# Side-chain changes in a nanobody against UPF0250 protein CMP96_02780

The target is the UPF0250 protein CMP96_02780 from Gammaproteobacteria: MQQPPTIEFPCEYPIKVIGIASTEFRQSVVRILKSFDERLSDQAIAVQPSAKGNYESIKVTLTATSESMLVKLFAELKTLPDLKMVL

The starting binder is a 115-residue nanobody, numbered sequentially along its chain: QVQLVESGGGLVQAGGSLRLSCAASGFTVSRTSMAWYRQAPGKEREWVAAIIVIVRTTKYADSVKGRFTISRDNAKNTVYLQMNSLKPEDTAVYYCYVFLRDDYWGQGTQVTVSA

Backbone model:
């Protein structure tokens, strides 16, 4: 017997991506995020570097259409070599 | 309103254990990724552990792997950090964290590990 879903789609899904700070990492993350939500503007993406600048977090709220969309998004982000964490 | 309240900190000898609790309100823990961070005096806040809900996994910083365990009790809407084999370098204020349209942090709970 399948459990009831815990997330109703479509929904706004907040995501925080943490990795080694670089222009290349940031651009790769933004490209992946936009490929999953075409309406996402640069203004909707907040980048916050760590105090020493070695890491950065990229924060966004996506329109998620399904669980499989989010699983695919997380999988693509995990391919990035500088990725540390996705929340 | 979103609120996170940490508890369970204290003074412990090296090699000891503590269990931190983060009671959450204003959202449902079972549907939300949550994390523990810590900040030692004079250092930047650093990530320690996370529950990542959509992929049903937990992750840990290398410095705590094998010693710390993050878990949750959905009925109590609470997240835990079990800290074993504590070292003096684990001394810090520990913060519970969630990102929902904004960053939300608890007030922090002090953990002090004496040699």

All structures and binding outcomes here are computed predictions, and none comes from an assay.

The site spans the target's N-terminal loop around Thr6, a helix bearing Glu67, Leu70 and Phe74, and strands bearing Pro14, Ile15, Lys16, Lys59, Met85 and Leu87. The binder's CDR1 reaches the loop, CDR2 meets the helix and Met85, and CDR3 lies across the strands. Every change is made in the binder, and each variant is compared with the baseline, the best design up to that point.

## F99Q

Phe99, in CDR3, rests against the target's Pro14, Ile15 and Lys59. As a result of F99Q, predicted affinity is lost, and the starting design remains the baseline.

The variant has no reliably modelled position on the target. A flexible, polar glutamine probably cannot replace the broad nonpolar face of the ring.

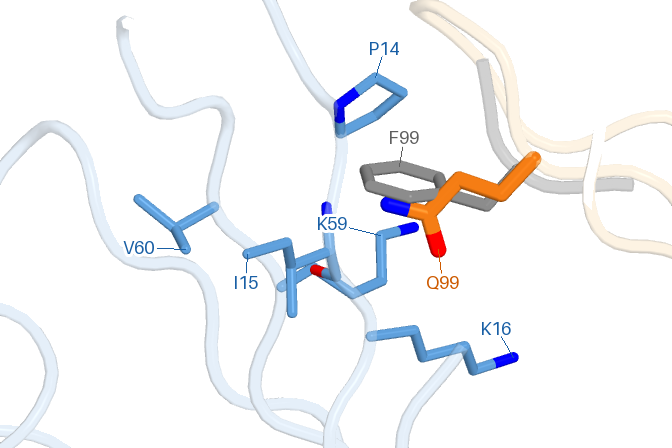
F99Q near target Pro14, Ile15, Lys16 and Lys59, with the old side chain gray, the new one orange and target residues blue. Only one of the repeated predictions is pictured each time, with dashes for its possible hydrogen bonds; the description keeps to bonds found in a majority of the models.

## R31I

Arg31, in CDR1, touches the target's Thr6 and hydrogen-bonds to its backbone. The model suggests that R31I leaves affinity higher than before, so the change is carried forward.

Ile31 gives up the hydrogen bond but lies against both Thr6 and Ile7. The binder's Thr28 now meets target Pro5, and its Ser30 hydrogen-bonds to that proline's backbone. A compact hydrophobic side chain seems to let CDR1 settle along this largely nonpolar stretch.

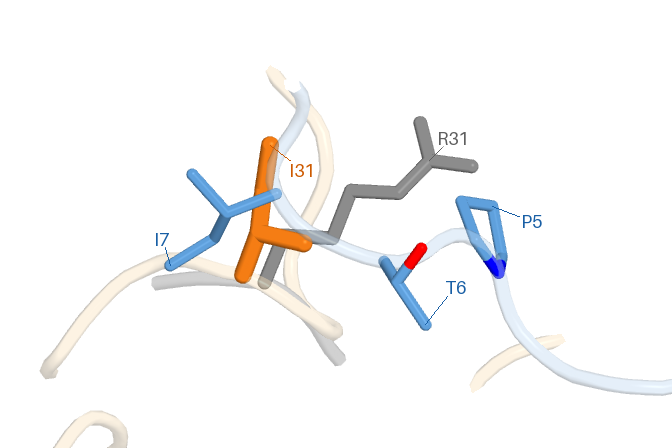
R31I beside target Pro5, Thr6 and Ile7.

## I31R + V55T + F99H

Ile31 contacts the target's Thr6 and Ile7, Val55 in CDR2 contacts Phe74, and Phe99 covers Pro14, Ile15, Lys16 and Lys59. For predicted binding, the combination is detrimental.

His99 keeps the ring's partners, but Arg31 and Thr55 only graze the target, and CDR1 lets go of Pro5. Undoing R31I plausibly contributes, although the other changes may share the cost.

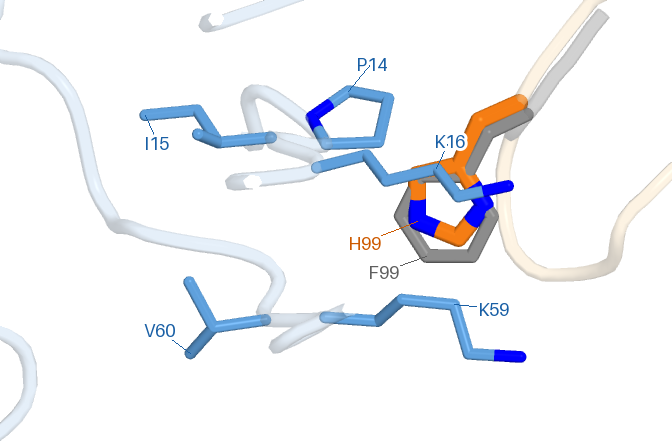
F99H among target Pro14, Ile15, Lys16 and Lys59.

## V55Y + R56G + Y97E

Val55 touches the target's Phe74, and neighboring Arg56 forms a salt bridge with Glu67. Tyr97, in CDR3, leans on target Lys16 and hydrogen-bonds to it. Modelled binding worsens with these changes.

Tyr55 meets Val71 instead of Phe74, Gly56 makes no lasting contact, and Glu97 pairs with Lys16. The binder's Ile31 and Val53 also pick up contacts. These gains apparently fail to offset the losses, so a new salt bridge is no guarantee of progress.

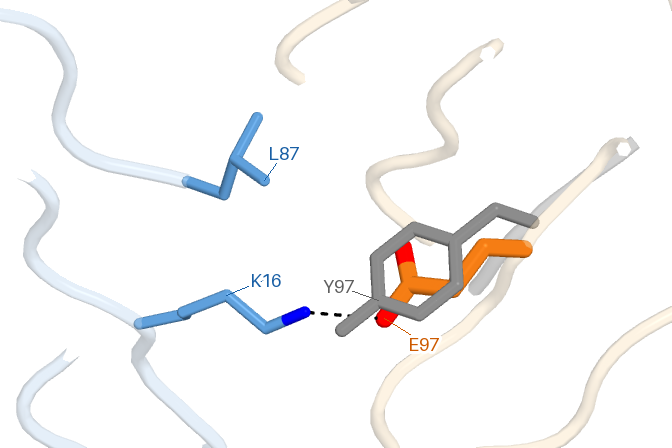
Y97E near target Lys16 and Leu87.

## S30P + A50V + D103H

Ser30 hydrogen-bonds to the backbone of target Pro5, and Ala50 in CDR2 brushes Met85 and Leu87. Asp103, in CDR3, forms salt bridges with the target's Lys16 and Lys59. Bearing these substitutions, the binder is predicted to bind far less strongly.

No dependable bound arrangement emerges. Proline cannot donate a hydrogen bond and histidine lacks aspartate's negative charge, so either could be responsible. The effect of Val50 cannot be separated from theirs.

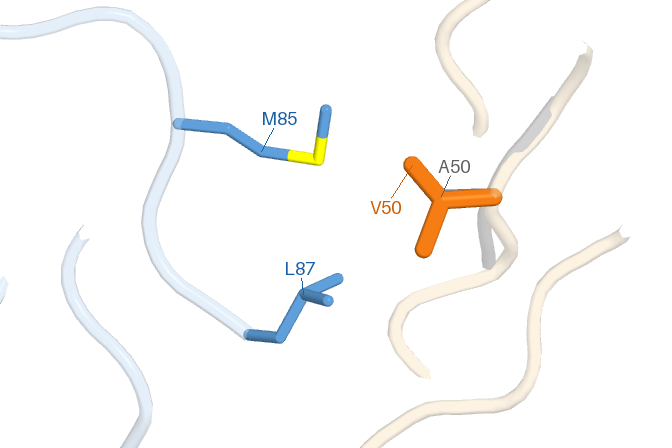
A50V near target Met85 and Leu87, with the variant superimposed on the earlier design's pose.

## I54V + V55I + L100Y

Ile54, in CDR2, nestles among the target's Tyr13, Leu70, Val71 and Phe74, while Val55 touches Phe74. Leu100, in CDR3, skims Pro14 and Thr61. By the model's reckoning, this variant is a weaker binder than the baseline.

The shorter Val54 no longer reaches Val71, and Ile55 and Tyr100 find no new partners. CDR1 loses contact with target Pro5 and Thr6, and the binder's Lys59 comes near the like-charged target Lys78. Such scattered effects suggest a small shift of the whole binder.

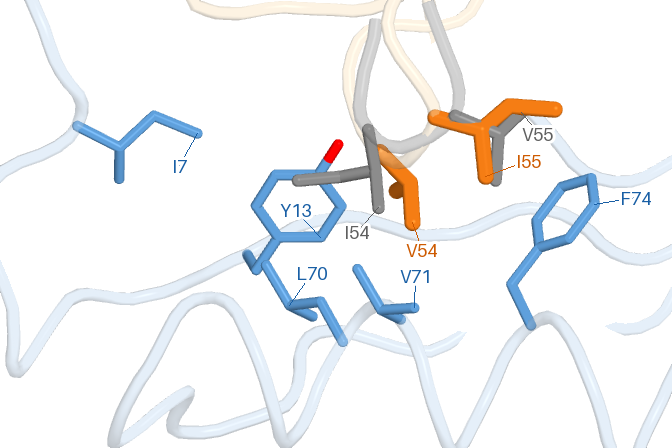
I54V and V55I near target Tyr13, Leu70, Val71 and Phe74.

## S30H + I31V + I52S

Ser30 and Ile31 hold the target's loop from Pro5 to Ile7, and Ile52 in CDR2 lies against Phe74. As a result of these changes, a great deal of predicted affinity is lost.

The model cannot place this variant with confidence. Valine and serine both offer less nonpolar surface than isoleucine, while histidine may crowd the loop, so both regions could suffer at once.

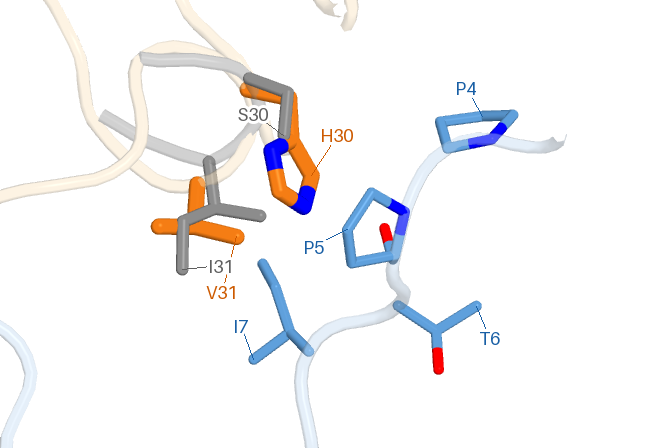
I31V and S30H along target residues Pro4 to Ile7.

## S33K

Ser33, in CDR1, touches the target's last residue, Leu87. The model suggests that S33K leaves affinity far lower than before.

The binder's placement becomes uncertain. A long, charged lysine probably fits poorly in a close, mostly hydrophobic space that accommodates serine.

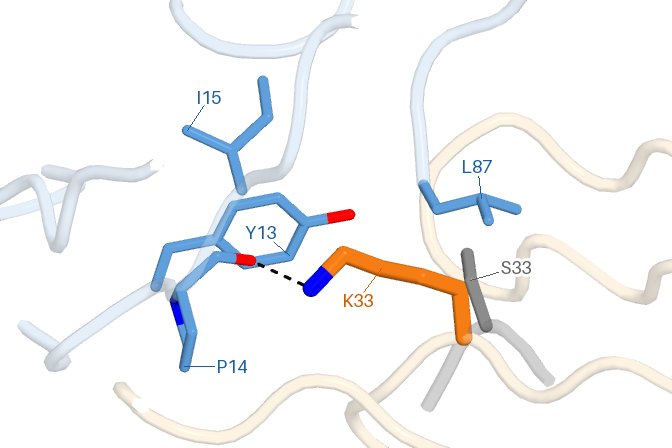
S33K near target Tyr13, Ile15 and Leu87.

## D103S

Asp103 pairs with the target's Lys16 and Lys59. For predicted binding, D103S is severely detrimental.

No convincing complex is modelled. Serine can hydrogen-bond but cannot balance the lysines' charge. This isolated change points to the carboxylate as an anchor, and its loss could also account for the earlier result with D103H.

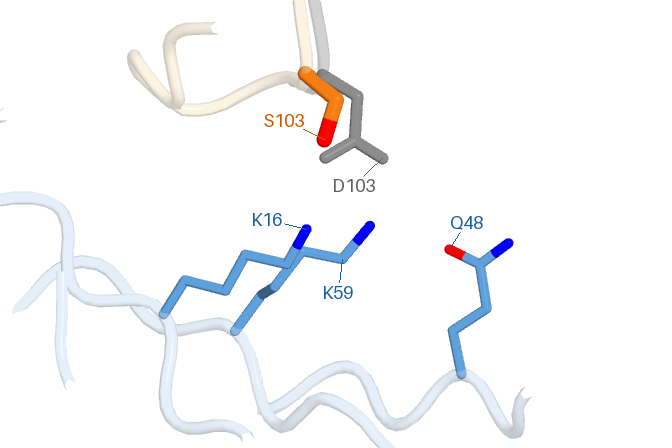
D103S facing target Lys16, Gln48 and Lys59.

## T28M + K59Y + Y97W

Thr28 touches target Pro5, the binder's Lys59 in CDR2 hydrogen-bonds to the backbone of target Lys84, and Tyr97 hydrogen-bonds to and rests on Lys16. Computed binding worsens with this set.

The new contacts cannot be read from so uncertain a structure. All the replacements add bulk, and tryptophan lacks tyrosine's hydroxyl, but the cause remains unresolved.

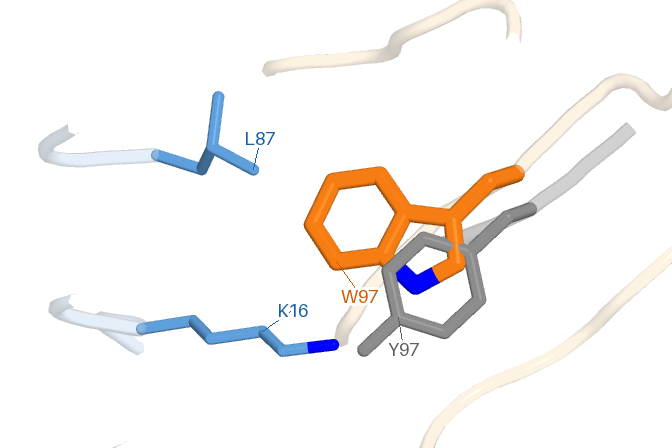
Y97W near target Lys16 and Leu87.

## A50H

Ala50 only just reaches the target's Met85 and Leu87. Bearing A50H, the binder is expected to bind less strongly.

His50 makes fuller contact with both, yet CDR1 loses its hold on target Pro5 and Thr6. The rigid, polar ring may fill the gap at the price of tilting the binder away from the loop.

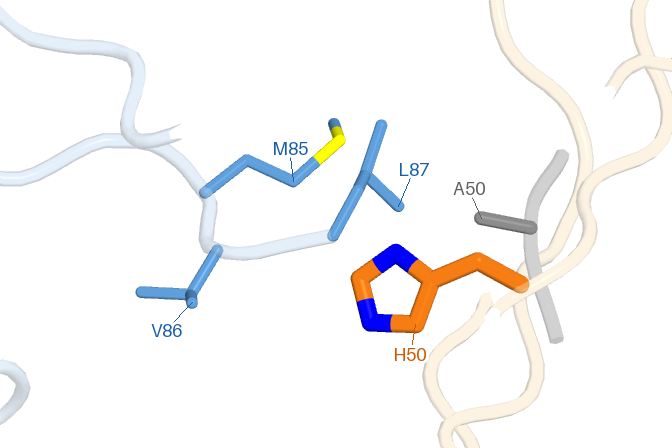
A50H against target Met85, Val86 and Leu87.

## S33N

Ser33 sits against the target's Leu87. By the model's reckoning, the S33N variant is a stronger binder than the baseline, and Asn33 is carried forward alongside Ile31.

Asn33 keeps the Leu87 contact, and the binder's Lys59 now rests on target Met85. A modestly larger polar side chain may fit more snugly, but the contacts do not clearly explain the gain.

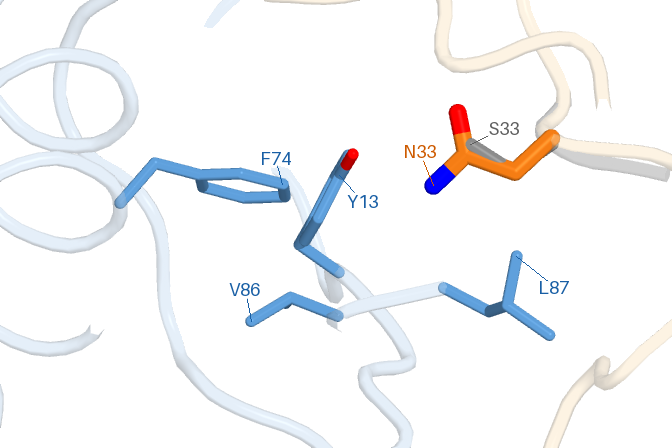
S33N near target Tyr13, Phe74 and Leu87.

## A50L + V55L + R101S

Ala50 grazes the target's Leu87, Val55 touches Phe74, and Arg101 in CDR3 lies against Glu12 and Thr61. As a result of these changes, predicted affinity is gained, and all three enter the baseline.

Leu50 contacts Met85 and Leu87, Leu55 spans Val71 and Phe74, and Ser101 has only a glancing contact with Pro14 and Thr61. The binder's framework Glu44 trades a backbone hydrogen bond for a salt bridge with target Lys52. The binder's Lys59 leaves Met85, and its Tyr97 no longer leans on Lys16.

Better hydrophobic filling is a plausible explanation, since Leu50, unlike His50, reaches its partners with CDR1 still in place. No single change can be given the credit, however.

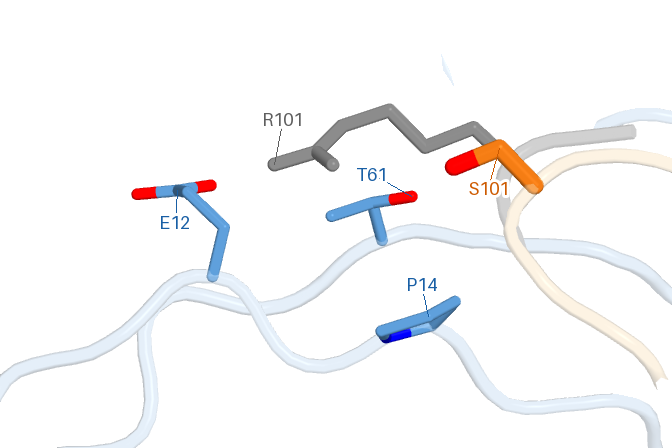
R101S near target Glu12, Pro14 and Thr61.

## N33F + S101R + D103F

Asn33 touches the target's Leu87, Ser101 skims Pro14 and Thr61, and Asp103 pairs with Lys16 and Lys59. The model suggests that this combination leaves affinity much lower than before.

The variant finds no well-defined binding mode. Losing the charge at position 103 could be enough, and a phenylalanine at 33 may add crowding.

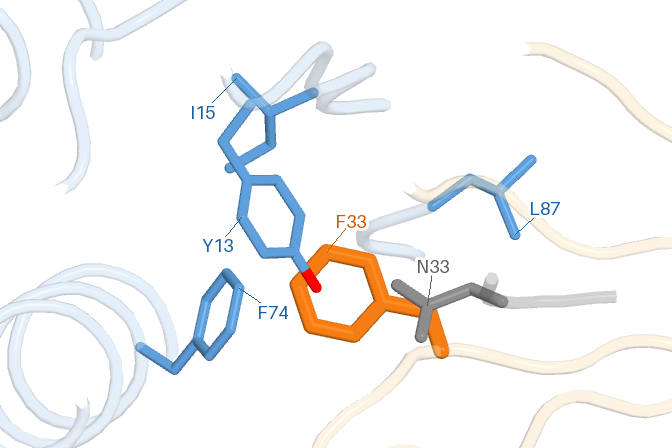
N33F near target Tyr13, Ile15, Phe74 and Leu87.

## N33L

Asn33 rests on the target's Leu87. For predicted binding, N33L is strongly detrimental.

The modelled complex becomes unreliable. Leucine is close to asparagine in size, so bulk alone is an unlikely explanation. Taken with serine and lysine, it suggests that this position needs a side chain both short and polar, despite its hydrophobic neighbors.

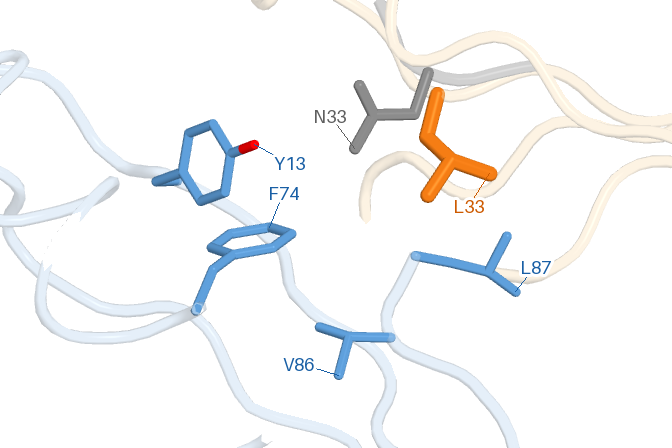
N33L near target Tyr13, Phe74 and Leu87, with the variant overlaid on the earlier design's pose.

## L100F

Leu100 makes only light contact with the target's Pro14. Predicted binding worsens sharply with L100F.

Phe100 is just as marginal a contact, but CDR1 separates from target Pro5 and Thr6, as it does in the variant containing L100Y. An aromatic ring here may disturb CDR3 and reorient the binder, though the local contacts do not show how.

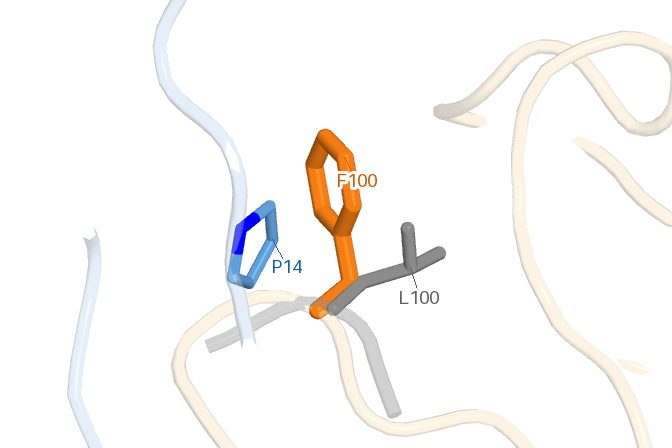
L100F beside target Pro14.

## K59W + F99S + D103W

The binder's Lys59 lies near the like-charged target Lys78. Phe99 covers the target's Pro14, Ile15, Lys16 and Lys59, and Asp103 pairs with those lysines. Bearing these substitutions, the binder is predicted to bind much less strongly.

No trustworthy placement is found. Any relief of repulsion is probably overwhelmed by removing both the ring at 99 and the charge at 103, each costly when replaced alone.

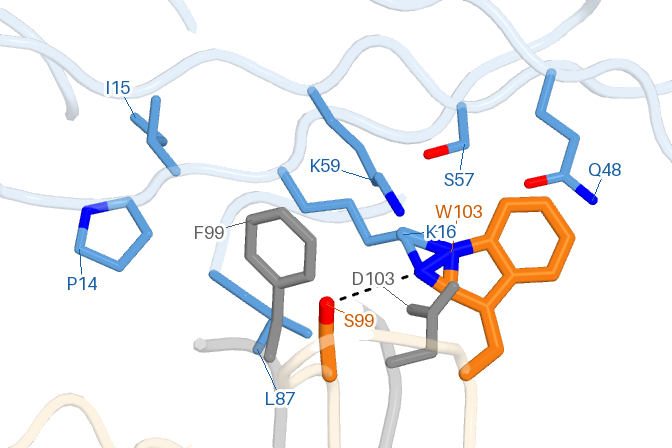
F99S and D103W near target Pro14, Ile15, Lys16 and Lys59.

## S101N

Ser101 brushes the target's Pro14 and Thr61. By the model's reckoning, the S101N variant is about as good a binder as the baseline, which keeps its serine.

Asn101 makes no persistent contact. The position appears to lie at the rim, where one small polar residue serves as well as another.

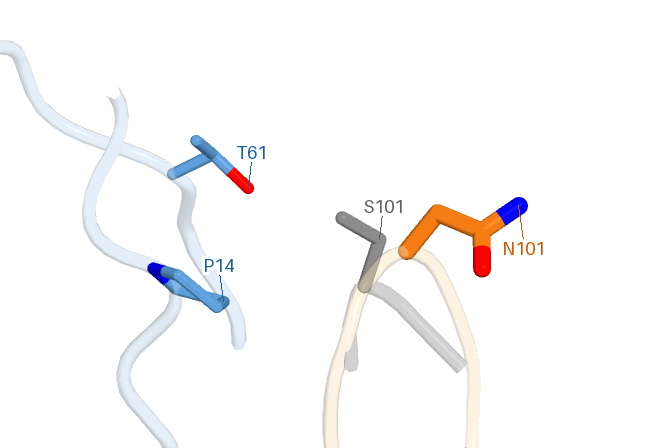
S101N near target Pro14 and Thr61.

## The resulting design

The best design overall carries R31I + S33N + A50L + V55L + R101S: QVQLVESGGGLVQAGGSLRLSCAASGFTVSITNMAWYRQAPGKEREWVALIIVILRTTKYADSVKGRFTISRDNAKNTVYLQMNSLKPEDTAVYYCYVFLSDDYWGQGTQVTVSA

It is predicted to bind far better than the starting design, although confidence in its modelled interface is only moderate.

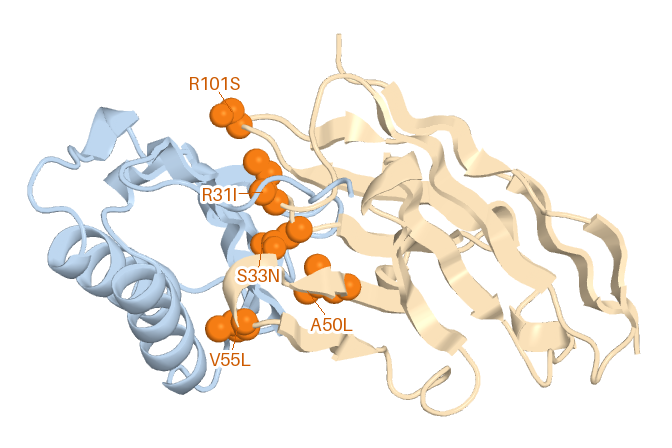
The final complex, with the target pale blue, the binder pale orange and side chains that differ from the start as orange spheres.

## What this target wants from a binder

On the target's strands, the predictions favor a negative charge at binder position 103, facing Lys16 and Lys59, and a nonpolar ring at 99 over Pro14 and Ile15. The binder's Tyr97 adds a hydrogen bond to Lys16. Beside target Leu87, position 33 does best with a short polar side chain, asparagine ahead of serine.

Along the target's N-terminal loop, they favor isoleucine at binder position 31, supported by Thr28 and Ser30 at target Pro5. Aliphatic side chains at 52, 54 and 55 cover the helix around Phe74, Leu50 meets Met85 and Leu87, and Arg56 pairs with Glu67. These last preferences are less certain because they rest on combined changes.

The predictions argue against neutralizing position 103, or placing glutamine at 99, lysine or leucine at 33, histidine at 50 or an aromatic ring at 100. Position 101 accepts either serine or asparagine. An added contact is best judged across the whole interface, since several variants with weaker predicted binding gain locally while losing their hold on the target's N-terminal loop.